# Designing a minibinder for ribonuclease VapC

The target is ribonuclease VapC from Saprospirales.

Target sequence: MKRIVLDTNAYAALTKGEIAIKGVIENADQVILPVFVLAELLFGFKNGSQEQANTVLLDNFIQLPGVSVYHSTNETAQIYADLAFELKQIGKPTPSNDIWIAACAIETGSVIITYDRHFLNIAKARIWQELR

Starting binder: SEDFERLLETFEEVAEEMQEFKKTDATREELEDFVAYLAEKIGENAKTAPYSPELAAAYIKAFFIILDLRSDPDAADEFAAYVERLKQ

All structures and binding effects here are predicted by computation, not measured.

## Candidate 1

Problem: What happens to binding if the starting binder receives Tyr59Trp/Lys61Arg?

Solution: Predicted binding stays put, so the starting design remains the incumbent, the best so far. On binder helix 3, Trp59 rests against target Pro65 as tyrosine does, and Arg61 keeps lysine's salt bridge to target Glu26. Both substitutions conserve the chemistry.

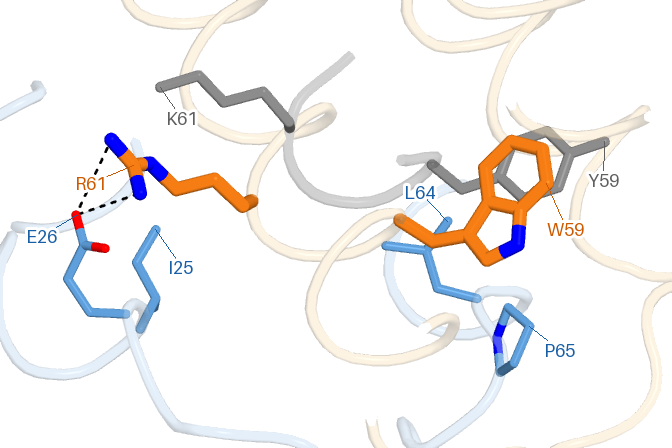
Tyr59Trp/Lys61Arg near target Pro65 and Glu26, with old side chains gray, new ones orange and target residues blue. Only one of the repeated predictions is pictured each time, with dashes for its possible hydrogen bonds; the discussion ignores those that don't recur across predictions.

## Candidate 2

Problem: Is binding impaired by Glu32Val/Glu40Ala?

Solution: No, it is predicted to be preserved, and the incumbent stays. On helix 2, position 32 still meets target Gln50, and position 40 still grazes target Val56 and Asn60. Neither negative charge seems essential.

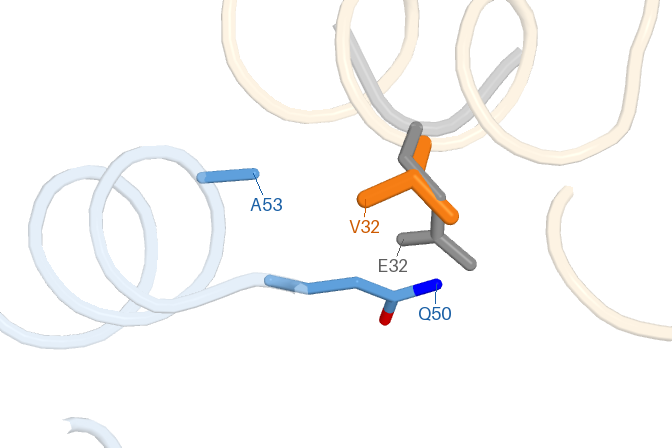
Glu32Val beside target Gln50 and Ala53.

## Candidate 3

Problem: How does Ser71Leu compare with the incumbent?

Solution: It probably outperforms it, and becomes the new incumbent. Ser71, on helix 3, has no lasting target contact, whereas leucine just reaches target Lys16 and Gly17. The longer nonpolar side chain may cover a little more surface.

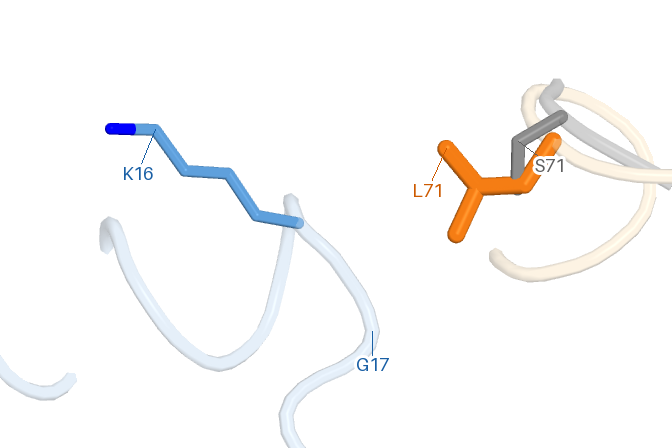
Ser71Leu beside target Lys16 and Gly17.

## Candidate 4

Problem: Does Glu29Ile/Tyr59Asp/Phe63His outperform the incumbent?

Solution: No, it is predicted to bind far worse and is dropped. Its position on the target is too uncertain to assign contacts. In the incumbent, Glu29 skims target Gln50, Tyr59 lies against target Pro65, and Phe63 against target Asn60, Phe61 and Leu64. Making both aromatic positions more polar plausibly spoils this packing, though no substitution is isolated.

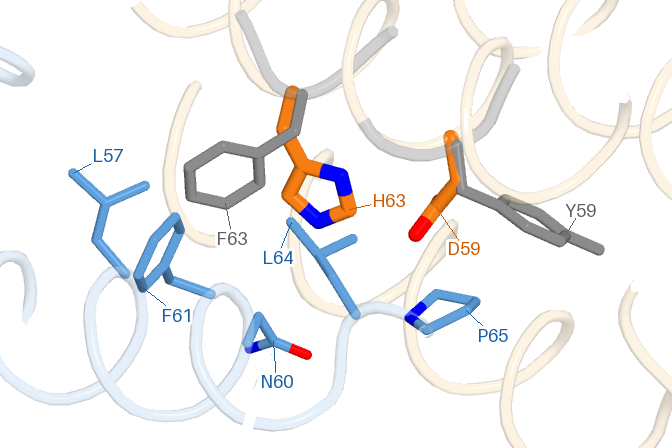
Phe63His and Tyr59Asp, overlaid on the incumbent's pose, near target Phe61, Leu64 and Pro65.

## Candidate 5

Problem: Is Leu67Trp bad news for binding?

Solution: Yes, predicted binding suffers badly, so leucine stays. From helix 3, Leu67 nestles against target Leu14 and Leu57. Tryptophan keeps these partners and adds target Tyr11, Thr15 and Phe61. More contact need not mean a better fit: the large ring may crowd this hydrophobic site.

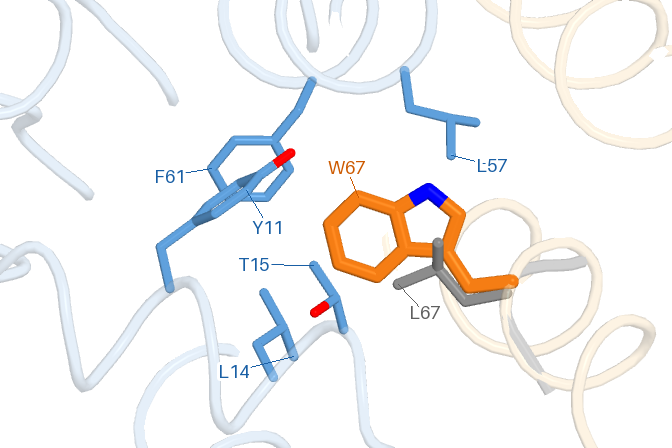
Leu67Trp among target Tyr11, Leu14, Thr15, Leu57 and Phe61.

## Candidate 6

Problem: Is binding preserved with Ala56Ser?

Solution: Yes, predicted binding is essentially preserved, and the incumbent stands. Serine, on helix 3, retains alanine's contact with target Pro65 and adds a hydrogen bond to its backbone. That bond may only replace one made with water.

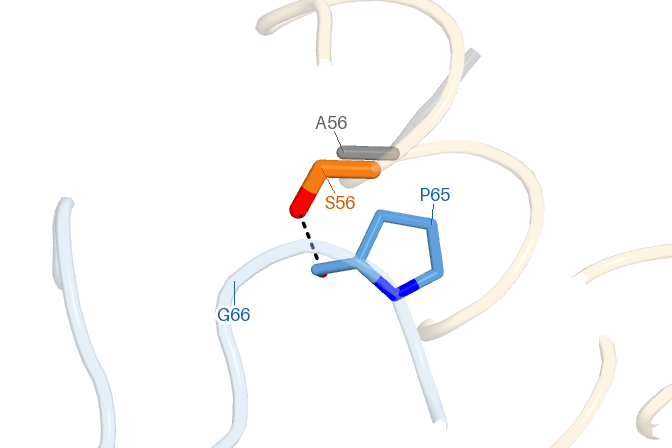
Ala56Ser beside target Pro65 and Gly66.

## Candidate 7

Problem: What happens to binding with Glu44Met/Lys47Ser/Phe63Tyr?

Solution: Predicted binding decreases, and the candidate is set aside. On helix 2, Met44 gives up glutamate's light touch on target Asn60, and Ser47 loses lysine's packing and hydrogen bond with target Gln63. Tyr63 keeps phenylalanine's partners and hydrogen-bonds to the backbone of target Leu57, while binder Ala39 gains contact with target Asn60. The lost lysine contacts or a partly buried hydroxyl could be responsible.

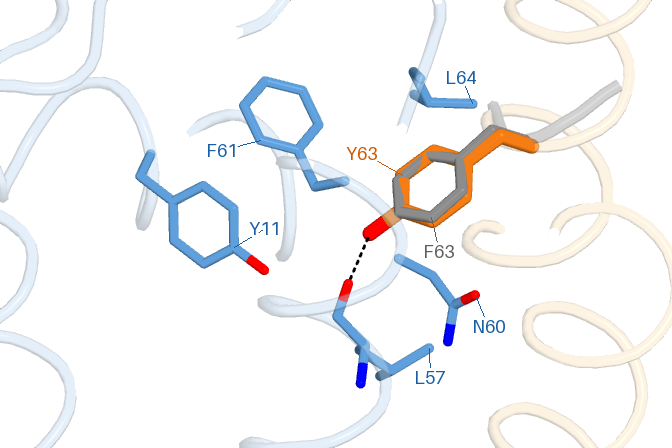
Phe63Tyr among target Leu57, Asn60, Phe61 and Leu64.

## Candidate 8

Problem: Is binding impaired by Gly43Tyr?

Solution: Yes, the predicted impairment is severe, so glycine stays. Gly43, on helix 2, only brushes target Asn60 and Gln63. Tyrosine presses against both and hydrogen-bonds to Gln63. However, binder Glu32 and Ala36 lose target Gln50, Ala53 and Val56, while binder Tyr51 and Pro53 gain contacts with target Asp29. The ring appears to wedge the binder into a tilt.

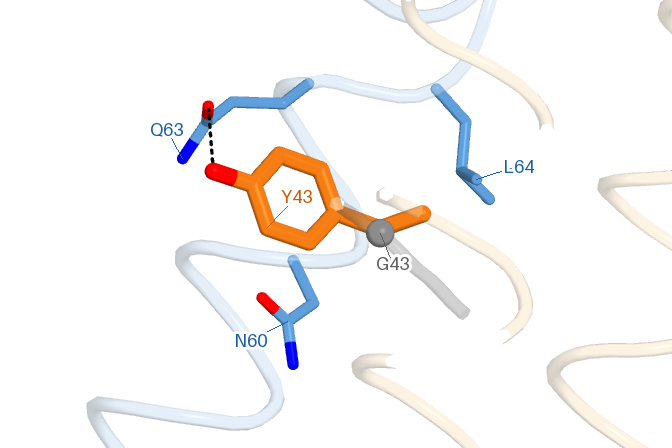
Gly43Tyr beside target Asn60, Gln63 and Leu64.

## Candidate 9

Problem: How does Tyr51Met/Phe63Thr compare with the incumbent?

Solution: It probably underperforms by a wide margin and is discarded. No reliable binding arrangement emerges. The pair removes the aromatic ring that the binder's loop sets against target Pro65, and the one against target Phe61 and Leu64. Threonine is likely too small and polar there, but either substitution could contribute.

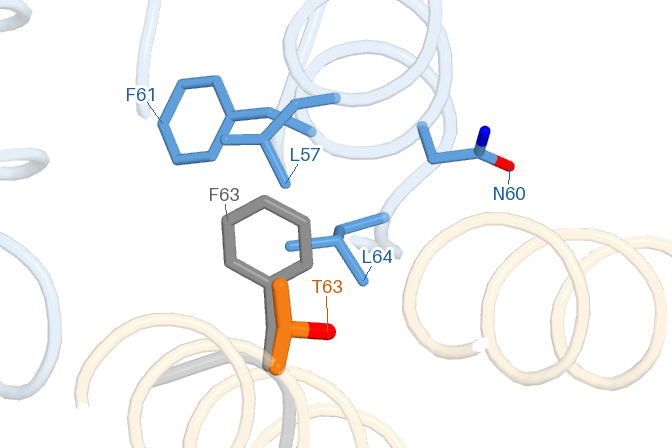
Phe63Thr, overlaid on the incumbent's pose, near target Asn60, Phe61 and Leu64.

## Candidate 10

Problem: Does Glu32Asp outperform the incumbent?

Solution: No, they are predicted to perform alike, so glutamate stays. The shorter aspartate trades packing against target Gln50 for glancing contact with Gln50 and Ala53, suggesting a tolerant position.

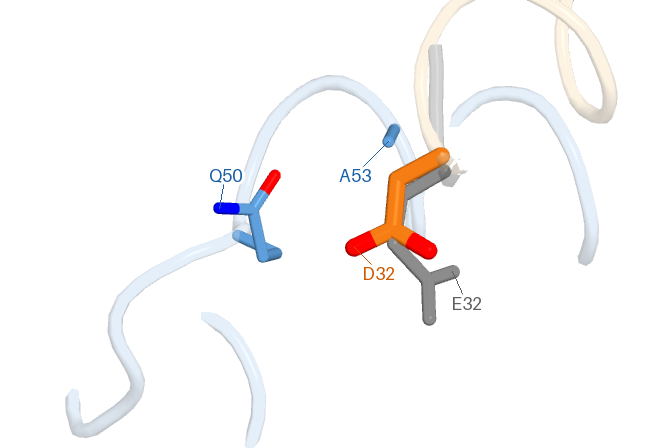
Glu32Asp beside target Gln50 and Ala53.

## Candidate 11

Problem: Is Glu40Arg/Arg70Tyr bad news for binding?

Solution: Yes, predicted binding falls sharply, and the incumbent holds. Position 40 still just grazes target Val56 and Asn60. On helix 3, Arg70 lies against target Thr15 and hydrogen-bonds to its backbone, whereas tyrosine merely skims target Thr15 and Leu57. Losing that anchor is a likely cause, although the charge reversal at 40 may also matter.

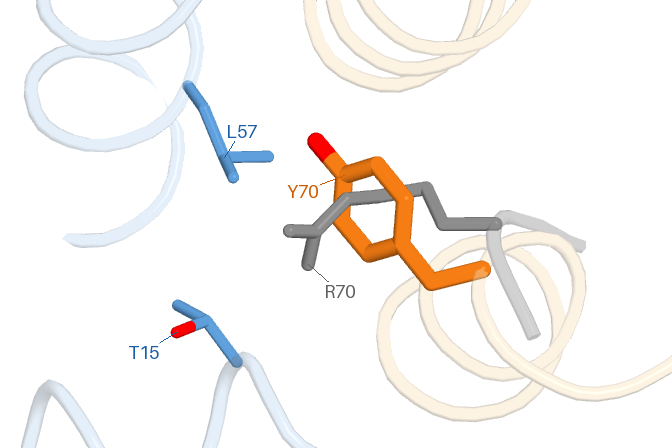
Arg70Tyr beside target Thr15 and Leu57.

## Candidate 12

Problem: Is binding preserved with Glu44Asn/Ile60Met?

Solution: It is predicted to be preserved and improved, making this the incumbent. Asn44 brushes target Asn60 as glutamate does. On helix 3, Ile60 sits loosely by target Ile25, Glu26, Leu64 and Pro65, while methionine settles against target Ile25, Phe61 and Leu64. Its flexible chain may fill this hydrophobic patch better, though it is not tested alone.

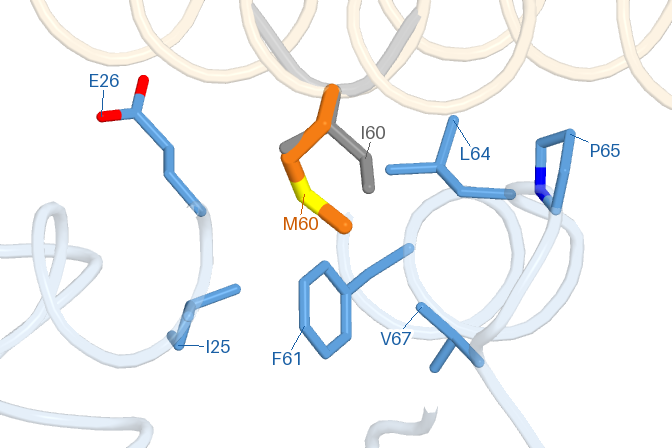
Ile60Met among target Ile25, Phe61 and Leu64.

## Candidate 13

Problem: What happens to binding with Glu29Met?

Solution: Predicted binding holds steady, as does the incumbent. Both side chains, on helix 2, scarcely reach target Gln50, so a nonpolar replacement seems to have little to cover.

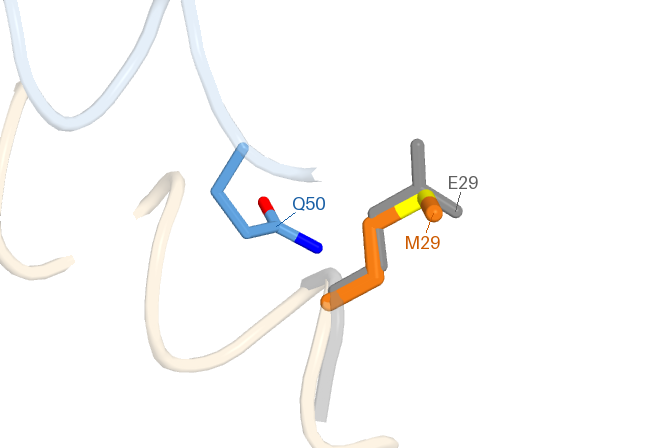
Glu29Met near target Gln50.

## Candidate 14

Problem: Is binding impaired by Glu40Asp/Asn45Ser/Leu71Ser?

Solution: Yes, it is predicted to weaken, and the candidate is dropped. Glu40 rests against target Asn60 in this incumbent, and aspartate hydrogen-bonds to it instead. Position 45, on helix 2, has no stable target contact either way. Ser71 loses target Lys16 and Gly17, and binder Met60 slips off target Phe61. Undoing the helpful substitution from candidate 3 plausibly contributes.

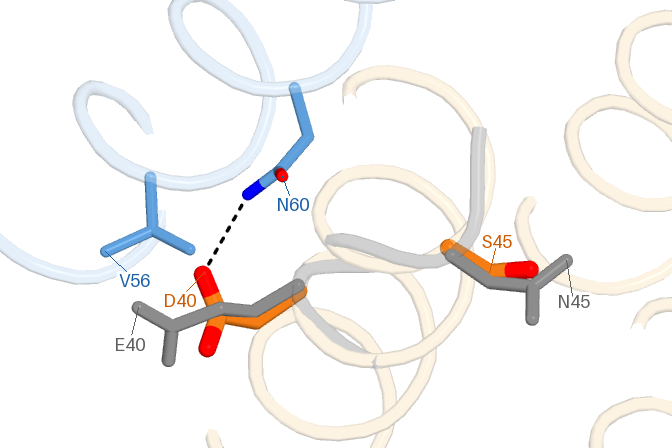
Glu40Asp and Asn45Ser, with target Val56 and Asn60.

## Candidate 15

Problem: How does Asp33Ile/Tyr59Asn/Leu67Phe compare with the incumbent?

Solution: It probably binds far worse and is not kept. Its placement is too uncertain for new contacts to be read. In the incumbent, Asp33 on helix 2 grazes target Ala53, Tyr59 covers target Pro65, and Leu67 fits against target Leu14 and Leu57. Ring loss at 59 and crowding at 67 echo candidates 4 and 5, but cannot be separated.

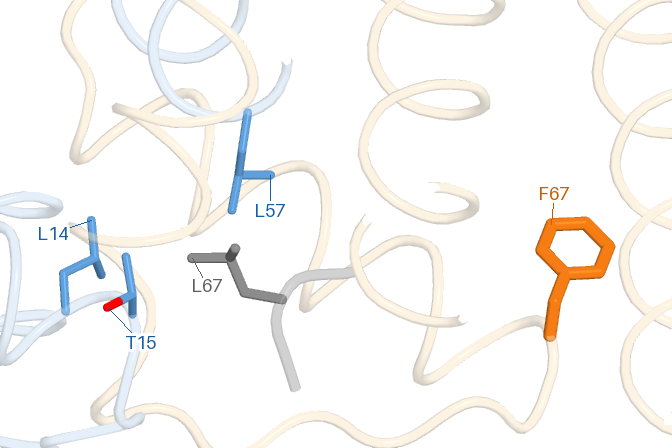
Leu67Phe, overlaid on the incumbent's pose, near target Leu14, Thr15 and Leu57.

## Candidate 16

Problem: Does Glu29Lys outperform the incumbent?

Solution: No, their predicted binding is similar, so the incumbent stays. Lysine skims target Gln50 just as glutamate does, and charge seems unimportant at this fringe position.

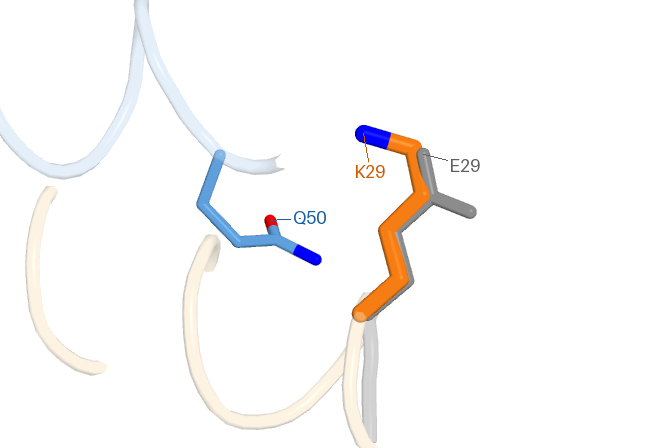
Glu29Lys near target Gln50.

## Candidate 17

Problem: Is Glu40Gln bad news for binding?

Solution: No, the prediction is neutral, and glutamate stays. Glutamine has nearly the same shape and keeps the contact with target Asn60, again suggesting that the negative charge is dispensable.

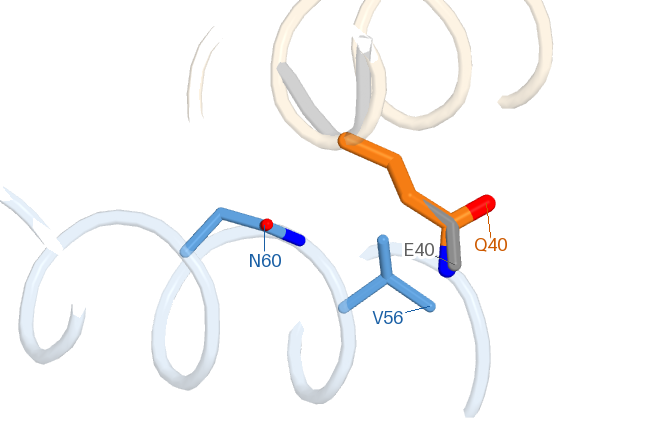
Glu40Gln beside target Val56 and Asn60.

## Candidate 18

Problem: Is binding preserved with Glu32Met/Ala56Arg/Phe64Ile?

Solution: Predicted binding is preserved and improved, and this becomes the incumbent. Met32 adds target Ala53 to its Gln50 contact. Arg56 keeps target Pro65, reaches target Asp29, and hydrogen-bonds to the backbone of target Glu26 and Ala28. On helix 3, Ile64 retains phenylalanine's contacts with target Leu14, Lys22 and Glu26 but loses Ile25. Binder Met60, Arg70 and Leu71 gain packing against target Glu26, Thr15 and Lys16, respectively. Arginine's reach, which alanine and serine lack, may help, but the credit cannot be divided.

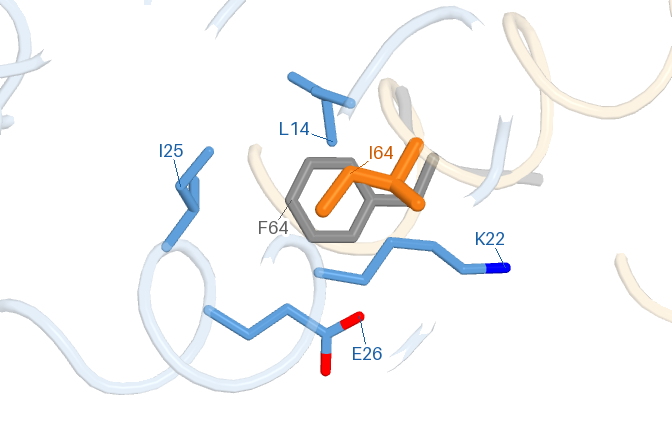
Phe64Ile among target Leu14, Lys22, Ile25 and Glu26.

## The resulting design

Candidate 18 is the best overall, carrying Glu32Met/Glu44Asn/Ala56Arg/Ile60Met/Phe64Ile/Ser71Leu. It is predicted to bind far better than the starting design, with a confidently modelled interface.

Final binder: SEDFERLLETFEEVAEEMQEFKKTDATREELMDFVAYLAEKIGNNAKTAPYSPELRAAYMKAFIIILDLRLDPDAADEFAAYVERLKQ

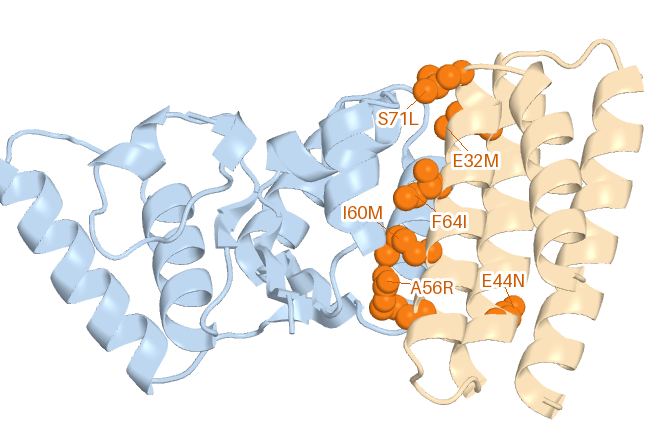
The final complex, with the target pale blue, the binder pale orange and the substituted side chains as orange spheres.

## What this target wants from a binder

The predictions favor a well-fitted nonpolar face on binder helix 3. Met60, Phe63, Ile64 and Leu67 cover target Leu14, Ile25, Leu57, Phe61 and Leu64, with Leu71 extending to target Lys16. Aromatic rings at binder positions 51 and 59 lie against target Pro65.

Around this core, they favor binder Arg56 and Arg70 bonding to the target's backbone, a positive side chain at 61 for target Glu26, and binder Asp68 for target Lys22. On helix 2, Met32, Val35 and Ala36 pack along the target helix, while positions 29 and 32 tolerate varied chemistry.

The clearest things to avoid are bulky rings at binder positions 43 and 67, which lower predicted binding despite their new contacts. Polar replacements at 59 or 63 and the loss of Arg70 also look unfavorable, though that evidence comes only from combined substitutions.